Biochemist: The target is a Yippee domain-containing protein from Vitis vinifera.

Target sequence: MGRIFVVEFERNSETMFFCCGSCGTGIAHRDKLAASFTSPDDPGIKIHHFDEIKNVVIGGPSTEVAALSQDMVVAADINCVTCNNLLGWKFLHFNSIPIETINQIVLVPAELKLWNGTEMVDATTI

Starting minibinder: QEEIYSVIQAFRNKKTGRRVVVALPARGKTYEEAKARAERVKERMERRGYEVIVSVIFYRKPQ

Predicted complex (target, then binder):
Amino acid sequence: MGRIFVVEFERNSETMFFCCGSCGTGIAHRDKLAASFTSPDDPGIKIHHFDEIKNVVIGGPSTEVAALSQDMVVAADINCVTCNNLLGWKFLHFNSIPIETINQIVLVPAELKLWNGTEMVDATTI
Amino acid sequence: QEEIYSVIQAFRNKKTGRRVVVALPARGKTYEEAKARAERVKERMERRGYEVIVSVIFYRKPQ
């Protein structure tokens, strides 16, 4: 069994960060949230684009789509390093895709909690 | 003003059970264009032996 490396997020009045909703592991500071997306078909469905996250395991490139269309960007799963809960996806470089779409990280706020400086709240509130 | 959509789709290979998740670039496309592309990709993947698990269009909300 390999050693698990976890970066500590301090819970105090000066910090705001997202955590794994299943186990509480710190994932990303609030100021790394770059964009939020909602679905026009269901406003309760959201994803968050982060510039930087911690304490995750990112899957390797999938061979399932190696022969598929060049217009697709394959995503790797992002799992909590502690409990392995699926948190979202990282868009991987595949074929000649524009650089601004590469390495984008999206997490599902329904799988997260937010430390807001006072308490843990549902991450879907933002 | 430019509309920003992201399409995320997940498929399962019916033979192996393995999942693949993809994004479809939709910069500069309308909702209808992004939806039509998502449907075309869904049909193509079904023909190639994949089951569609999810196909969702997202609209970027300003911060």

Structural biologist: All structures and binding effects here are computed, and none has been tested experimentally.

Biochemist: Does the mutant with isoleucine in place of the binder's Ser6 gain or lose affinity?

Structural biologist: It gains predicted affinity and becomes the working design. Ser6, on the first strand, only grazes the target's Phe37, whereas isoleucine nestles against both Phe37 and Phe91. A hydrocarbon side chain probably suits these aromatic rings better than a small hydroxyl group does.

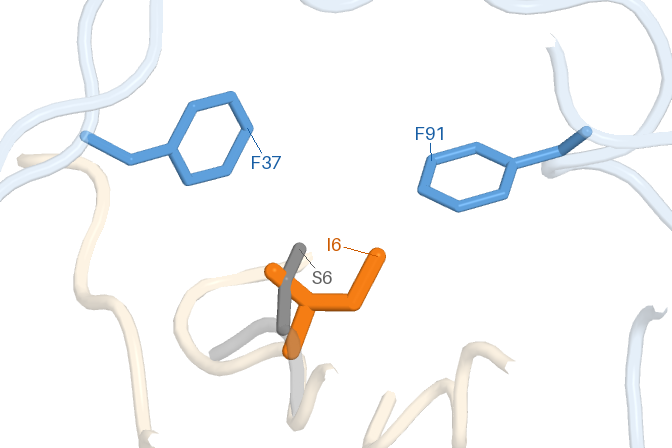
Isoleucine in place of Ser6 beside Phe37 and Phe91, with the old side chain gray, the new one orange and target residues blue. Here and below, any dashes link polar atoms that lie close in one sampled model; the text follows the consensus of the predictions, so the two can differ.

Biochemist: Does isoleucine in place of Tyr59 improve binding?

Structural biologist: No, it's predicted to be roughly neutral, so tyrosine stays. Either residue, on the third strand, makes a backbone hydrogen bond with the target's Thr38 and rests against Pro40. The aromatic ring appears dispensable for both jobs.

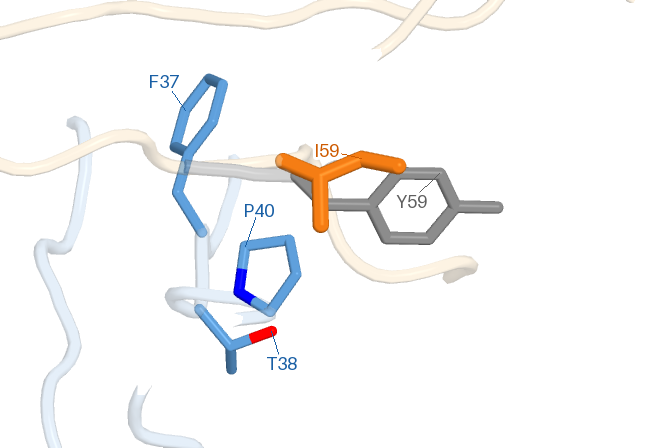
Isoleucine in place of Tyr59, with the target's Phe37, Thr38 and Pro40.

Biochemist: How does binding shift, if at all, with glutamine in place of Phe58?

Structural biologist: It shifts sharply downward in the prediction, and we keep phenylalanine. That third-strand ring lies among the target's Phe37, Thr38, Ile45, Lys46 and Ile47. Glutamine retains only Phe37 and adds a hydrogen bond to His49. The binder also repositions, pulling its Ile6 off both target rings. A polar amide seems a poor filling for this largely nonpolar patch.

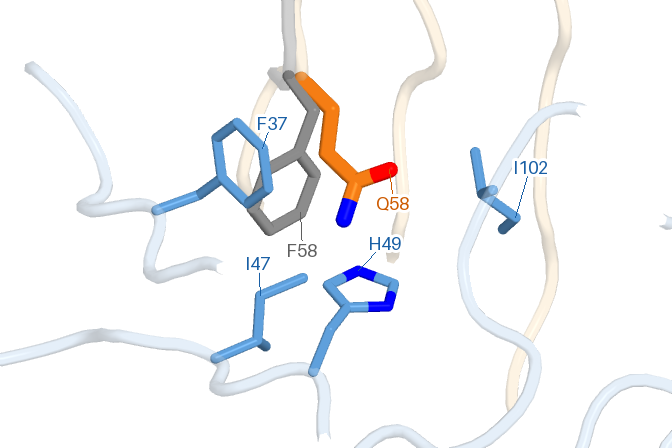
Glutamine in place of Phe58, with the old binder laid onto the new pose and the target's Phe37, Ile47, His49 and Ile102.

Biochemist: How does isoleucine in place of Phe58 alter the interaction?

Structural biologist: The modeled interaction is greatly diminished, so Phe58 stays. Isoleucine touches the target's Phe37, Thr38, Ser39 and Ile47 but misses Ile45 and Lys46, and the binder's Ile6 loses the target's Phe91. Being hydrophobic is apparently not enough; the ring's reach and flat shape probably matter too.

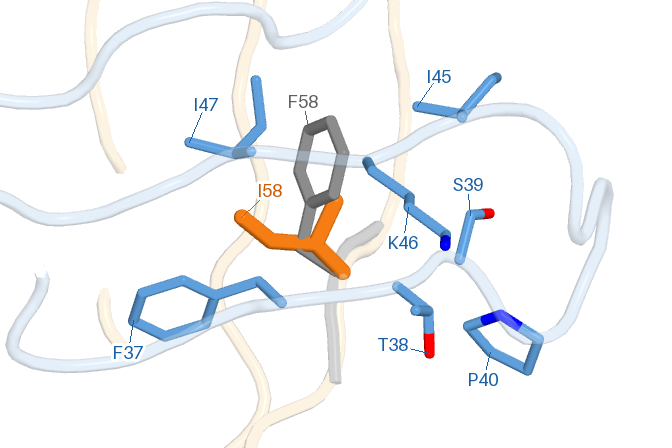
Isoleucine in place of Phe58, with the target's Phe37 through Pro40 and Ile45 through Ile47.

Biochemist: Is binding enhanced by asparagine in place of Leu24?

Structural biologist: No, predicted binding is diminished, and leucine is retained. Leu24, on the second strand, sits against the target's Met72, while asparagine merely brushes Met72 and Asp71. The likely cost is the loss of a snug nonpolar partner for the methionine.

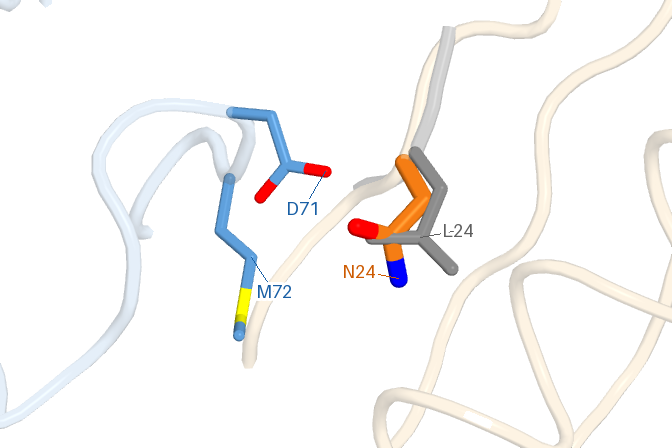
Asparagine in place of Leu24, with the target's Asp71 and Met72.

Biochemist: Does glutamate in place of Lys61 make a better or a worse binder?

Structural biologist: A better one, by prediction, and it is our new working design. Lys61, in the loop after the third strand, has no consistent target contact by this stage. Glutamate makes a backbone hydrogen bond with the target's Ser36, lies along Ser36, Phe37 and Thr38, and forms a salt bridge with Lys46. Both the closer fit and the removal of a positive charge near that lysine could help.

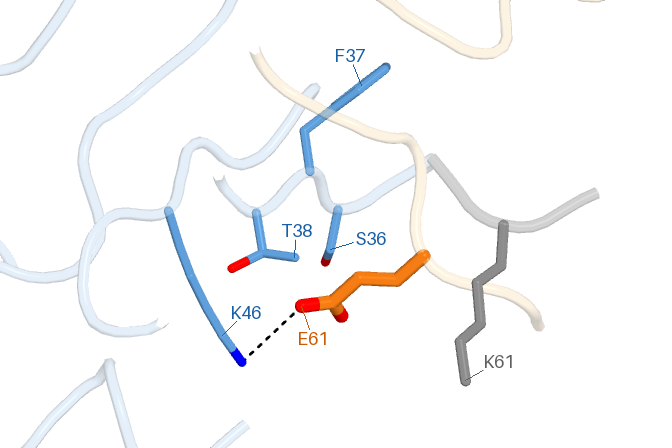
Glutamate in place of Lys61, with the target's Ser36, Phe37, Thr38 and Lys46.

Biochemist: Is affinity gained or lost with valine in place of Ala34, histidine in place of Arg48 and isoleucine in place of Tyr59?

Structural biologist: Predicted affinity is gained, and all three carry forward. On the helix, position 34 makes no lasting target contact either way, while position 48 trades a hydrogen bond to the backbone of the target's Ala67 for contact with Leu68. Ile59 keeps the target's Thr38 and Pro40, and the binder's Arg18 gains a salt bridge to the target's Glu64. Ile59 was neutral alone earlier, which hints at the helix mutations, but neither is isolated.

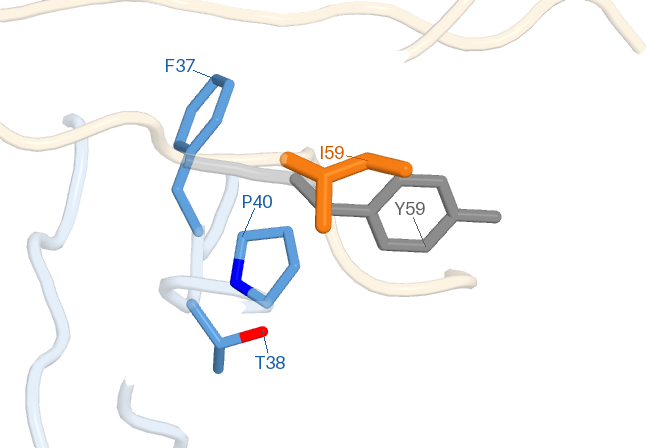
Isoleucine in place of Tyr59, with the target's Phe37, Thr38 and Pro40.

Biochemist: Does binding improve with methionine in place of Gln1, isoleucine in place of Pro25 and lysine in place of Arg60?

Structural biologist: No, the prediction is about level, and the working design stands. Position 1 stays clear of the target. On the second strand, position 25 exchanges the target's Val73 for Phe91 and Thr101; on the third, position 60 keeps Phe37 but gives up Ala35. The binder's Ile8 also loses the target's Phe91, so gains and losses may cancel.

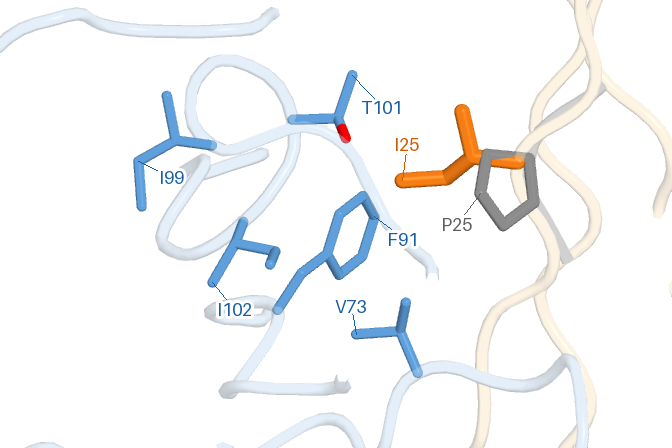
Isoleucine in place of Pro25, with the target's Val73, Phe91, Ile99, Thr101 and Ile102.

Biochemist: Which way does binding shift with asparagine in place of the binder's Arg37, tryptophan in place of Phe58 and alanine in place of Glu61?

Structural biologist: Steeply downward, according to the model, so none is kept. Asn37, on the helix, loses arginine's hydrogen bond to the backbone of the target's Asp71. Ala61 holds on to the target's Ser36 but loses Phe37, Thr38 and the Lys46 salt bridge. Trp58 touches the same residues as phenylalanine, though that needn't mean it fits as well. The blame can't be apportioned.

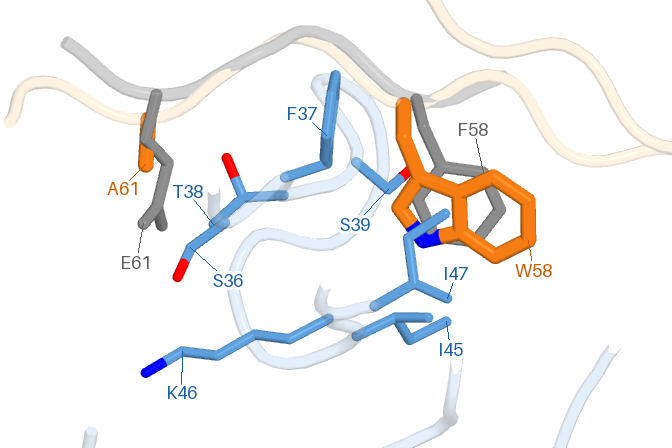
Tryptophan in place of Phe58 and alanine in place of Glu61, with the target's Ser36 through Ser39 and Ile45 through Ile47.

Biochemist: What does leucine in place of Ile4 do to the interaction?

Structural biologist: The computed interaction is diminished, so isoleucine stays. Both side chains, on the first strand, only skim the target's Phe37. The binder's Arg60 loses the target's Ala35, but the contacts don't really explain the drop.

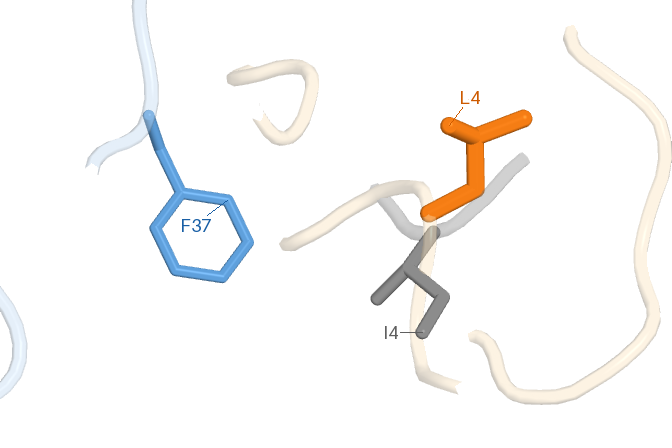
Leucine in place of Ile4, with the target's Phe37.

Biochemist: Is binding enhanced by methionine in place of Arg27, arginine in place of Ile57 and valine in place of Ile59?

Structural biologist: No, it's predicted to be much diminished, and we keep none of them. Met27, on the second strand, gives up a salt bridge with the target's Glu100 and instead leans on Ile99 and Glu100. Arg57, on the third, keeps the backbone bond to the target's Ser39 and adds Pro40 contact and an Asp41 salt bridge. Val59 preserves isoleucine's contacts. Meanwhile, the binder's Ile6 and Tyr31 lose the target's Phe37 and Pro40, respectively. The new charge pair may not repay that lost packing.

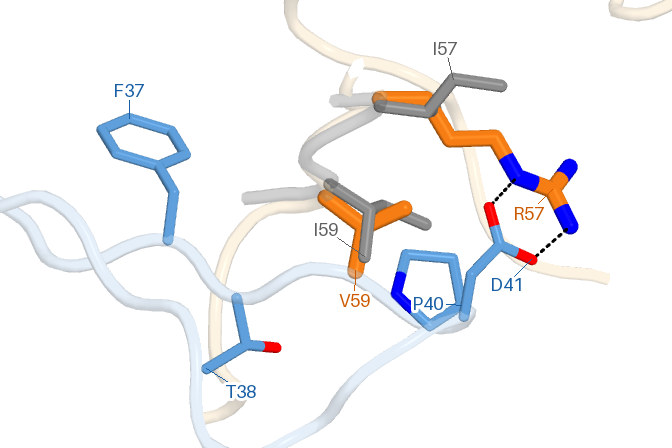
Arginine in place of Ile57 and valine in place of Ile59, with the target's Phe37, Thr38, Pro40 and Asp41.

Biochemist: Do we get a better or a worse binder with alanine in place of Arg19, methionine in place of Ala23 and phenylalanine in place of Arg60?

Structural biologist: A far worse one is predicted, so the working design stands. On the second strand, Ala19 forfeits a salt bridge to the target's Asp77, and neighboring Arg18 loses its own to Glu64. Met23 keeps the backbone bond to the target's Val73 and the Phe91 contact, and now also presses against Val73. Phe60 touches the target's Ala35 and Phe37, as arginine does. Lost charge pairs or crowding at position 23 could be responsible.

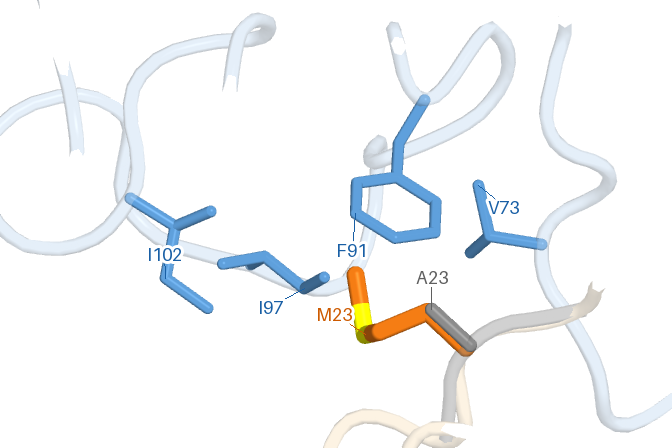
Methionine in place of Ala23, with the target's Val73, Phe91, Ile97 and Ile102.

Biochemist: Does the mutant with leucine in place of Ile4, isoleucine in place of Pro25 and lysine in place of Arg60 gain or lose affinity?

Structural biologist: It gains predicted affinity and becomes the working design. Leu4 now settles against the target's Phe37, Ile25 exchanges Val73 for Phe91, and Lys60 keeps Phe37 while releasing Ala35. Leu4 alone was unfavorable, and the other two were neutral alongside Met1, so the benefit seems to depend on the combination. Perhaps the slimmer lysine lets leucine approach the ring.

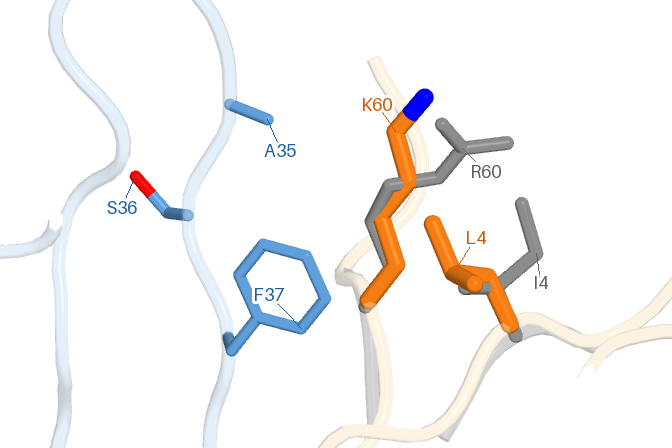
Lysine in place of Arg60 and leucine in place of Ile4, with the target's Ala35, Ser36 and Phe37.

Biochemist: Does tyrosine in place of Leu24 improve binding?

Structural biologist: No, it makes predicted binding worse, and leucine stays. Tyrosine still meets the target's Met72, so the contacts offer no clear reason. Taken with the asparagine mutant, it suggests a preference for a medium-sized, fully nonpolar side chain.

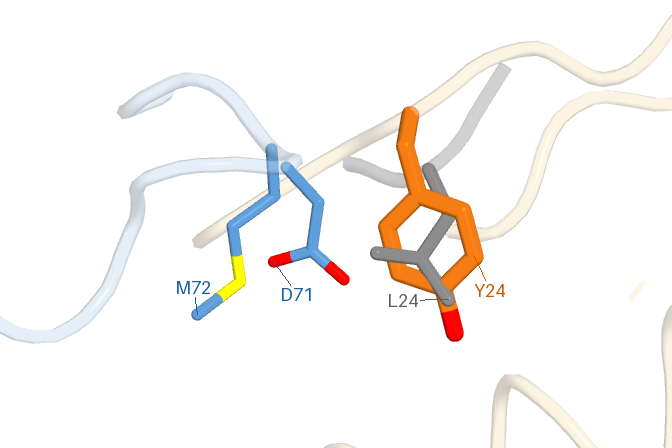
Tyrosine in place of Leu24, with the target's Asp71 and Met72.

Biochemist: How does binding shift with tryptophan in place of Ile8, serine in place of Val22 and isoleucine in place of Phe58?

Structural biologist: The prediction falls a long way, and all three are dropped. Trp8, on the first strand, keeps the target's Trp89 and reaches Ile47 and Val108, but loses Phe91. Ser22, on the second, still touches the target's Met72, although the binder's Leu24 no longer does. Ile58 again misses the target's Ile45 and Lys46. That mutation was very costly alone, so it may account for much of this.

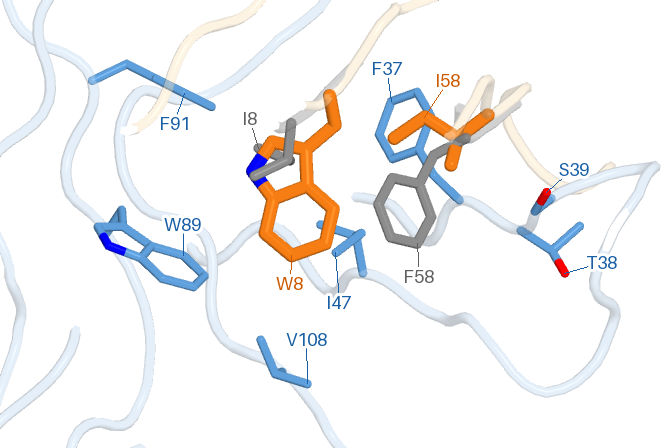
Isoleucine in place of Phe58 and tryptophan in place of Ile8, with target residues including Phe37, Ile47, Trp89, Phe91 and Val108.

Biochemist: How does threonine in place of Glu61 alter the interaction?

Structural biologist: It leaves the predicted interaction essentially unaltered, so glutamate stays. Threonine loses the salt bridge to the target's Lys46, but keeps the backbone bond to Ser36, adds another hydrogen bond to that backbone, and still lies along Ser36, Phe37 and Thr38. A close fit here apparently doesn't require a negative charge.

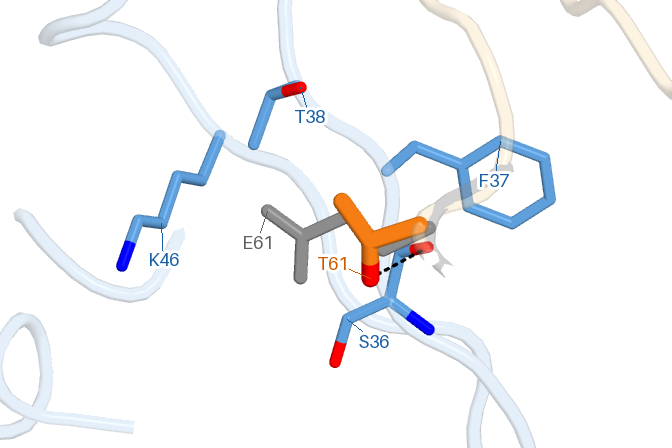
Threonine in place of Glu61, with the target's Ser36, Phe37, Thr38 and Lys46.

Biochemist: Which design is best overall?

Structural biologist: The working design, carrying Leu4, Ile6, Ile25, Val34, His48, Ile59, Lys60 and Glu61. Its modeled interface is confident, and it is predicted to bind far better than the starting design.

Final sequence: QEELYIVIQAFRNKKTGRRVVVALIARGKTYEEVKARAERVKERMERHGYEVIVSVIFIKEPQ

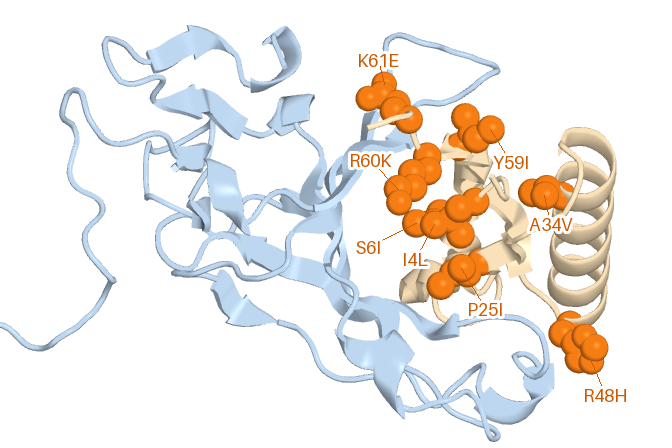
The whole final complex, with the target pale blue, the binder pale orange and side chains that differ from the start as orange spheres.

Biochemist: What does this target want from a binder?

Structural biologist: The predictions favor backbone pairing at two sites: binder residues 21 and 23 with the target's Ala75 and Val73, and residues 59 and 61 with its Thr38 and Ser36. Around these, they favor aliphatic side chains at binder positions 6 and 8, and at 4 and 25 in combination with Lys60, covering the target's Phe37, Trp89 and Phe91. Phenylalanine is preferred at 58, reaching the target's Ile45 through Ile47, and leucine at 24, against its Met72.

Position 59 accepts tyrosine or isoleucine, while 61 suits glutamate or threonine better than lysine. The best model also pairs the binder's Arg19 and Arg44 with the target's Asp77 and Asp71, though neither bridge is assessed alone.

The predictions argue against polar or smaller replacements for Phe58, asparagine or tyrosine at 24, and leucine at 4 without its companion mutations. They also caution that an added salt bridge or a bulkier side chain is no guarantee of progress when existing packing is lost.